User: The target is putative RRN3-like protein RRN3P1, from Tetrapoda.

Target sequence: MGFAEAFLEHLWKNLQDPSNPAIIRQAAGNYIGSFLARAKFISLITVKPCLDLLVNWLHIYLNNQDSGTKAFCDVALHGPFYSACQAVFYTFVFRHKQLLSGNLKEGLQYPQSLNFERIVMSQLNPLKICLPSVVNFFAAITKMKTCGYGWW

Starting binder sequence: MSKDSKLLLEFLESIEKILSKYEDEDKDEFKKFLKKLKKVVKQSGLDADDPEKNLKIDAKLFE

Folding the sequences together gives this model.
Amino acid sequence: MGFAEAFLEHLWKNLQDPSNPAIIRQAAGNYIGSFLARAKFISLITVKPCLDLLVNWLHIYLNNQDSGTKAFCDVALHGPFYSACQAVFYTFVFRHKQLLSGNLKEGLQYPQSLNFERIVMSQLNPLKICLPSVVNFFAAITKMKTCGYGWW
Amino acid sequence: MSKDSKLLLEFLESIEKILSKYEDEDKDEFKKFLKKLKKVVKQSGLDADDPEKNLKIDAKLFE
């Protein structure tokens, strides 16, 4: 197990452990995102599996939400979810060229498999709650790469 | 320094201790990364009573 894998595994365990203080869980998610996005010495071999884990965890989190809960958009309750969303959005922003292959059609298969739309359109509304700079960059890149409806 | 900032610094120090057991060619780059995180935590005004503020932590790392 390499240095990066040990670091990310430790952060991941702290993020997903509900017995940890909320500030530790939120920090773990933010540190995963910062590391995956900005650590130039790690490659896609490290980044992709971590991105897959985060996205899968987010979908499972949404599966466990009761329909119509009045607590949606509550950062005190859903802090770890929003932190993980930020990590996913920021990783994609900084790594999108590596995550998209050399041609557009095949390059979109992986991002499309992650089903960002479900996360973004959820009642928890991460685009409203997460940092505006992160959200704005993510939205701009995904709109450019996924605008294949009628004009692509 | 706030209670939350101390907790986060202890968290980062525990990570640093785990990583100190590795002999890896990237060890110096990891140390630089962790040093930056600790600096951001020391400079932030984290508050357990303001979870929205804590969510936007490390803005410098995302810039």
């Amino acid at each position: 197990m390499g240095f990066a894998e040990a670091f990310l595994e430790h952060l991941w365990k702290n993020l997903q452990d509900p017995s940890n203080p909320a500030i530790i869980r939120q920090a773990a998610g933010n540190y995963i995102g910062s590391f995956l996005a900005r650590a130039k010495f790690i490659s896609l071999i490290t980044v992709k599996p971590c991105l897959d884990l985060l996205v899968n965890w987010l979908h499972i989190y949404l599966n466990n939400q009761d329909s119509g809960t009045k607590a949606f958009c509550d950062v005190a309750l859903h802090g770890p979810f929003y932190s993980a969303c930020q990590a996913v959005f920021y990783t994609f922003v900084f790594r999108h060229k590596q995550l998209l292959s050399g041609n557009l059609k095949e390059g979109l298969q992986y991002p499309q498999s992650l089903n960002f739309e479900r996360i973004v359109m959820s009642q928890l509304n991460p685009l409203k709650i997460c940092l505006p700079s992160v959200v704005n960059f993510f939205a701009a890149i995904t709109k450019m790469k996924t605008c294949g409806y009628g004009w692509w | 320094m706030s209670k939350d900032s101390k907790l986060l610094l202890e968290f980062l120090e525990s990570i640093e201790k785990i990583l100190s057991k590795y002999e890896d060619e990237d060890k110096d780059e990891f140390k630089k990364f962790l040093k930056k995180l600790k600096k951001v935590v020391k400079q932030s005004g984290l508050d357990a009573d303001d979870p929205e503020k804590n969510l936007k932590i490390d803005a410098k790392l995302f810039e």

Expert: All structures and binding effects here are model predictions, and experiments might show something different.

User: What does F33V do to the starting binder?

Expert: It ranks about the same, so the starting design remains the reference. Phe33, in the binder's second helix, lies against target Phe7, Ser34 and Phe35, while the shorter valine makes no lasting contact. Elsewhere, binder Glu29 loses target Phe41 and binder Phe30 loses target Ala4, but binder Ala59 and Phe62 reach target Tyr90 and Phe7, respectively, which may compensate.

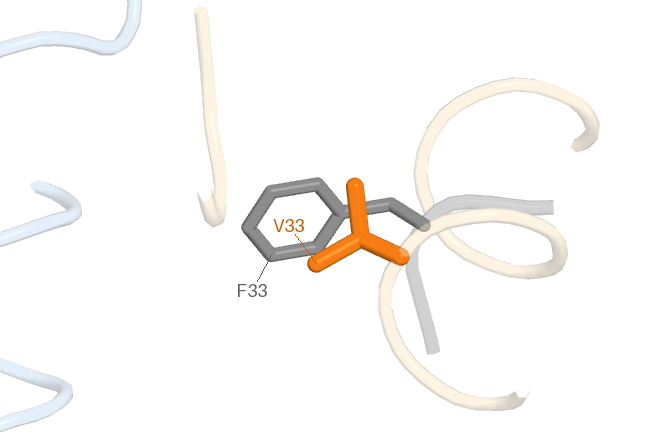
F33V with the old binder laid onto the new pose, in the close-up colours of gray for the old side chain, orange for the new and blue for target residues, though none is near enough to be drawn here. Each close-up shows one of several predicted models, with close polar atoms joined by dashes; the text goes by what most predictions agree on, which may be fewer bonds.

User: What about L7M, in the first helix?

Expert: Computed binding holds steady, and the edit is not kept. Binder Leu7 rests on target Pro21, whereas methionine meets target Ile24. One nonpolar contact seems to substitute for another.

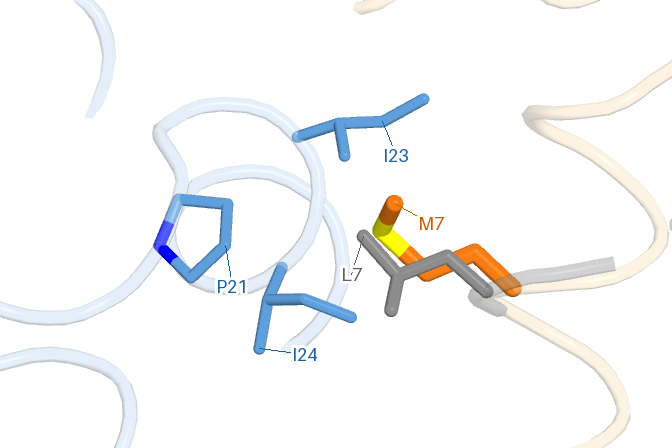
L7M, with target Pro21, Ile23 and Ile24.

User: How does L61Y fare?

Expert: The ranking is essentially unchanged, so leucine stays. Both side chains at this third-helix position touch target Ser34. The variant lacks a backbone hydrogen bond to target Arg38, at no evident cost.

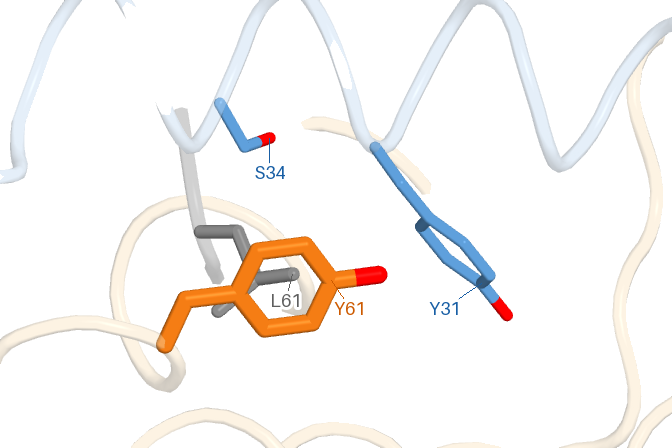
L61Y, with target Tyr31 and Ser34.

User: And F62L, next door?

Expert: It is a comparable predicted binder and leaves the reference in place. Binder Phe62 sits against target Asn30, Ser34 and Tyr90, with backbone hydrogen bonds to Arg38 and Tyr90. Leucine keeps the Arg38 bond and settles against Tyr90 and Phe94, suggesting that this patch accepts aliphatic as well as aromatic side chains.

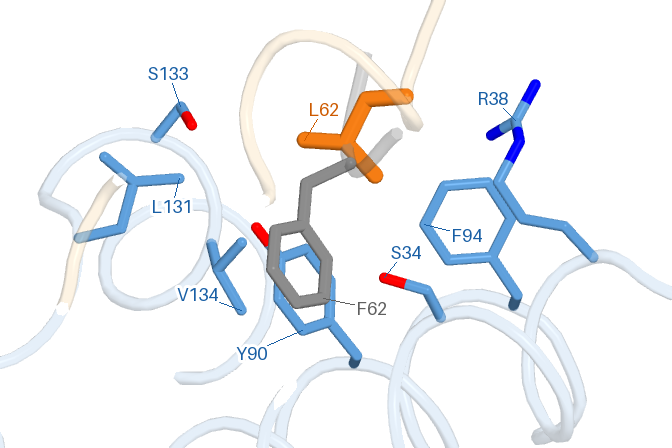
F62L, with target residues including Ser34, Arg38, Tyr90 and Phe94.

User: What happens with E29S, in the second helix?

Expert: Predicted binding barely moves, and the reference stands. Serine touches target Phe41 just as binder Glu29 does, so the glutamate's length and charge appear dispensable.

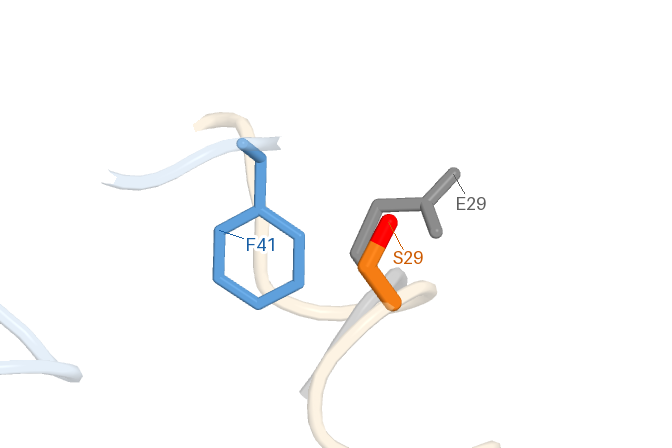
E29S, with target Phe41.

User: What is the effect of Y22V?

Expert: The variant ranks worse and is set aside. Tyr22, in the loop after the binder's first helix, covers target Phe3 and Ala6. With valine, the complex cannot be placed reliably, so its new contacts are unknown. A short, branched side chain probably cannot cover that nonpolar surface as the ring does.

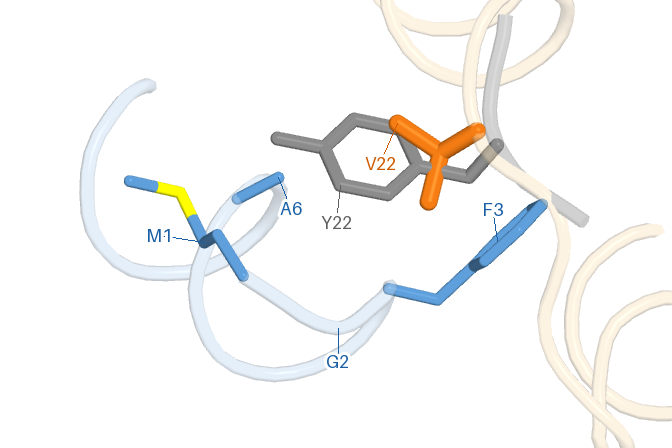
Y22V, with target Met1, Gly2, Phe3 and Ala6.

User: Does E63D change anything?

Expert: It ranks level with the reference and is not adopted. The binder's terminal Glu63 makes backbone hydrogen bonds to target Arg38 and Tyr90, and aspartate retains the one to Arg38. Side-chain length seems to matter little here.

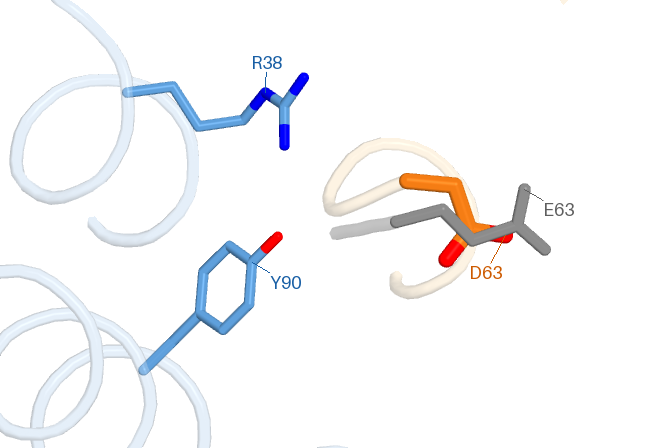
E63D, with target Arg38 and Tyr90.

User: How about E52L, in the third helix?

Expert: Computed binding is much the same, so glutamate stays. Binder Glu52 leans on target Val75, while leucine only grazes Val75 and Ile129. It likely buries too little surface to profit from being hydrophobic.

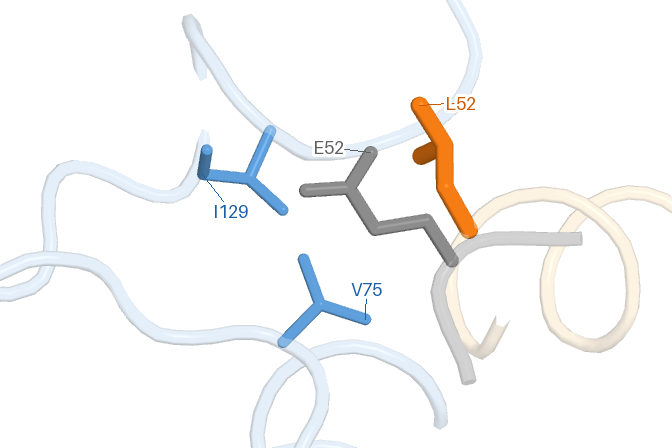
E52L, with target Val75 and Ile129.

User: What does I15N do?

Expert: The variant is predicted to bind far more weakly and is dropped. Ile15, in the binder's first helix, nestles against target Phe7 and His10, and with asparagine no dependable binding arrangement emerges. A polar amide is costly to bury beside an aromatic ring, which plausibly disrupts a hydrophobic anchor.

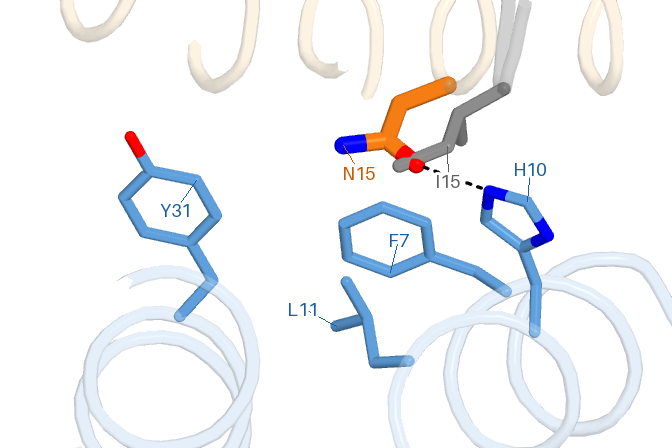
I15N, with target Phe7, His10, Leu11 and Tyr31.

User: And L8F, in the same helix?

Expert: It ranks about even, and the reference is unchanged. Binder Leu8 contacts target Ile23, whereas phenylalanine reaches target Ile24, Ala27 and Tyr31. Binder Ala48 also gains target Ala22, Ile23 and a backbone hydrogen bond to Gln26. However, binder Phe11, Phe30 and Glu52 lose target Tyr31, Ala4 and Val75, respectively, so gains and losses may cancel.

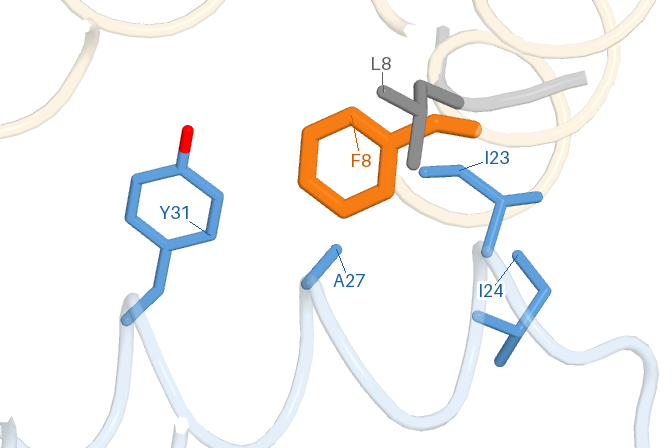
L8F, with target Ile23, Ile24, Ala27 and Tyr31.

User: What about D4F?

Expert: Predicted binding is little changed, and aspartate is retained. Near the start of the binder's first helix, either residue touches target Ile23. The ring finds no additional partner, which may be why it adds nothing.

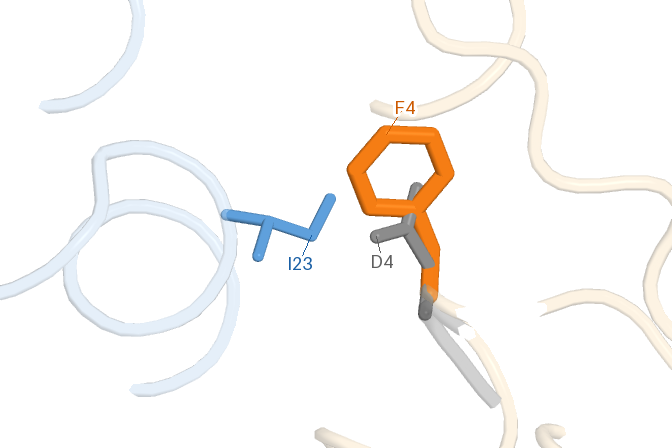
D4F, with target Ile23.

User: How does D24T compare?

Expert: The two designs rank alike, so the edit is not carried forward. In the loop between the binder's first and second helices, threonine meets target Phe3 as Asp24 does. Binder Phe62 loses its backbone hydrogen bond to target Arg38 without an apparent penalty.

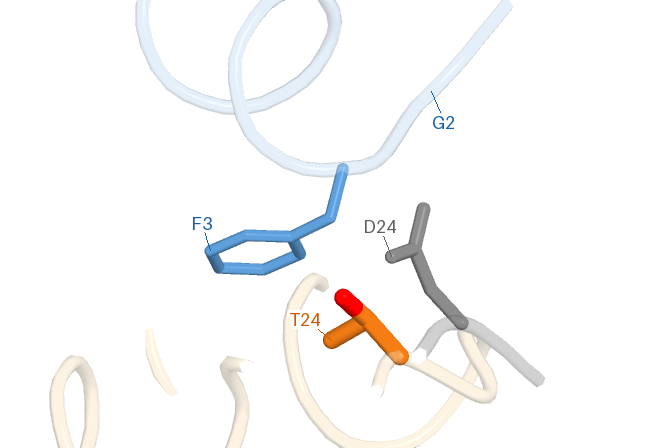
D24T, with target Gly2 and Phe3.

User: And D24Y, at the same position?

Expert: This is also a similar predicted binder, leaving the starting design as the reference. Tyrosine still touches only target Phe3, while binder Leu8 gains target Ala27 and binder Phe30 loses target Ala4. With acidic, small polar and aromatic residues all equivalent, position 24 looks permissive.

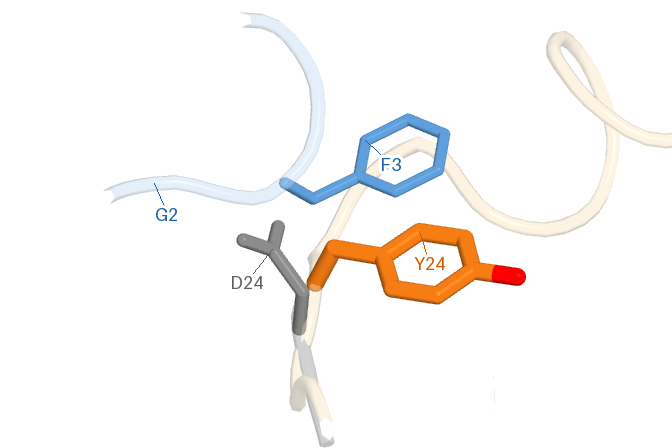
D24Y, with target Gly2 and Phe3.

User: What happens with D58F, in the third helix?

Expert: Computed binding goes up sharply, and this variant becomes the reference. Binder Asp58 only brushes target Asn30, but phenylalanine fits against Ala27, Asn30 and Tyr31. The ring probably fills space over the small alanine and buries surface beside the tyrosine, a setting poorly suited to a carboxylate.

The surrounding interface adjusts too. Binder Leu8, Phe11 and Ala48 gain target Ala27, His10 and Ile23, respectively. Binder Glu52 and Leu55 lose target Val75 and Ser83, and binder Phe62 gives up its backbone bond to target Arg38.

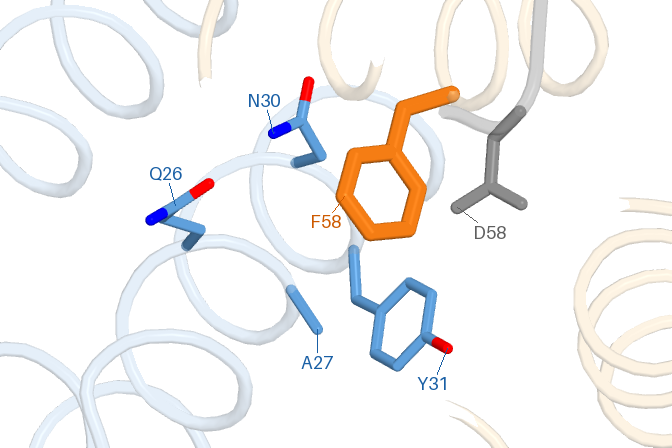
D58F, with target Gln26, Ala27, Asn30 and Tyr31.

User: What does L8F do on this reference?

Expert: Now it ranks far lower, so the reference keeps D58F alone. Binder Leu8 here contacts target Ile23, Ile24 and Ala27. Phenylalanine leaves both isoleucines and lies against Ala27 and Tyr31, the surface that binder Phe58 occupies in the reference. Binder Phe11 loses target Tyr31 and binder Phe33 loses target Phe7, and new contacts, such as binder Leu34 with target Tyr31, evidently do not make up for it.

Since the same edit is neutral alongside Asp58, the likely explanation is that the two rings compete for one patch. An edit tolerated in one background can be costly in another.

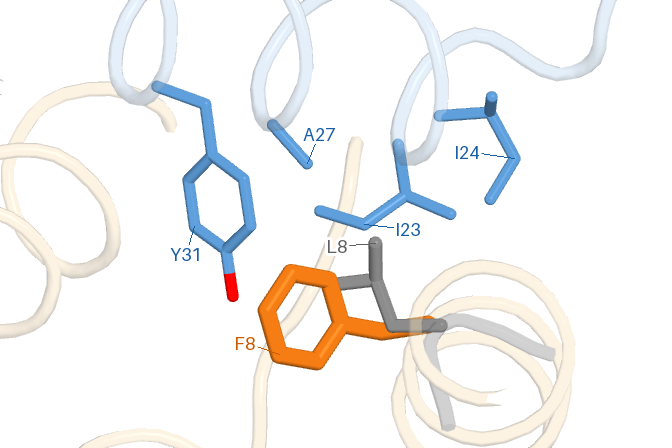
L8F, with target Ile23, Ile24, Ala27 and Tyr31.

User: How does L19A fare, in the first helix?

Expert: It is a better predicted binder and becomes the reference, joining D58F. Binder Leu19 presses on target Phe3 and Phe7, while alanine merely skims Phe3, so the local contacts do not explain the gain.

Removing bulk may let the helix settle differently. Binder Ser14 gains a hydrogen bond to target His10, binder Ile15 reaches target Tyr31, and binder Phe11 exchanges target His10 for Ala28. Binder Leu8, meanwhile, lets go of target Ile24 and Ala27.

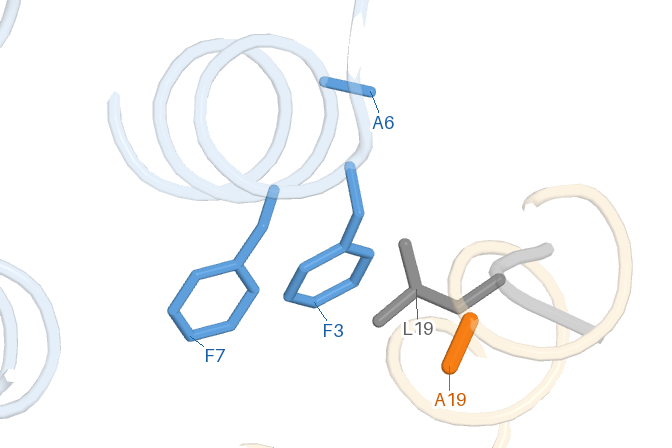
L19A, with target Phe3, Ala6 and Phe7.

User: And L34I, in the second helix?

Expert: Computed binding goes down, so leucine stays. Binder Leu34 has no persistent target contact in this reference, and isoleucine only just reaches target Phe7. Binder Ile18 loses target Phe3, though binder Asp24 gains it, binder Leu12 gains target Tyr31, and binder Lys36 moves away from the like-charged target Arg38. These shifts give no clear cause. Isoleucine's branching near the backbone might disturb the helix or the binder's own packing.

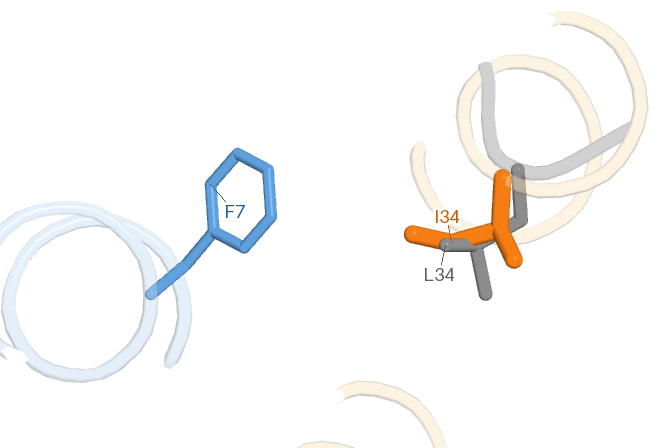
L34I, with target Phe7.

User: Which design is best overall, and what does this target want from a binder?

Expert: The best is D58F/L19A, which ranks far higher than the starting design and has a confidently predicted interface.

Final binder sequence: MSKDSKLLLEFLESIEKIASKYEDEDKDEFKKFLKKLKKVVKQSGLDADDPEKNLKIFAKLFE

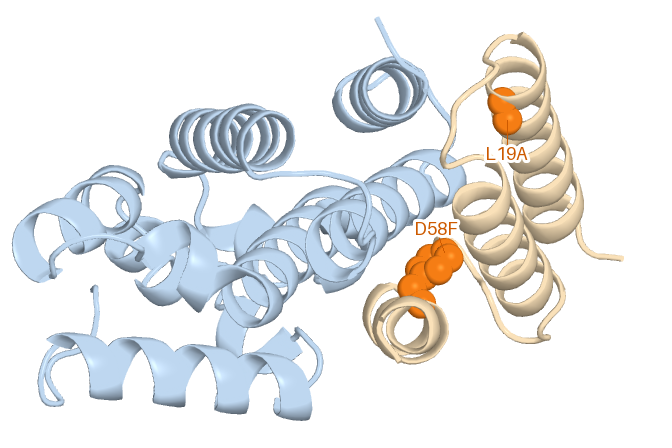
The whole final complex, with the target in pale blue, the binder in pale orange and the side chains that differ from the start as orange spheres.

The predictions favor hydrophobic coverage of the target helices bearing Phe3, Phe7, Ala27 and Tyr31. On the binder, that means an aromatic ring at position 58 against target Ala27, Asn30 and Tyr31, a nonpolar residue like Ile15 against target Phe7, and a large side chain like Tyr22 over target Phe3 and Ala6. Small alanine is favored over leucine at binder position 19, and leucine over isoleucine at 34.

Binder Phe11, Phe30, Pro51 and Leu55 also sit in the modelled interface, with Phe11 spanning target Leu11 to Tyr31, but no variant tests their side chains. Binder positions 4, 7, 24, 29, 33, 52 and 61 to 63 tolerate the substitutions tried on the starting design.

The predictions argue against a polar amide at binder position 15, shrinking Tyr22 to valine, and a ring at position 8 once Phe58 is present. Added hydrophobic bulk appears to pay where it fills unoccupied target surface, to do little at the edges, and to hurt where another side chain already holds the space.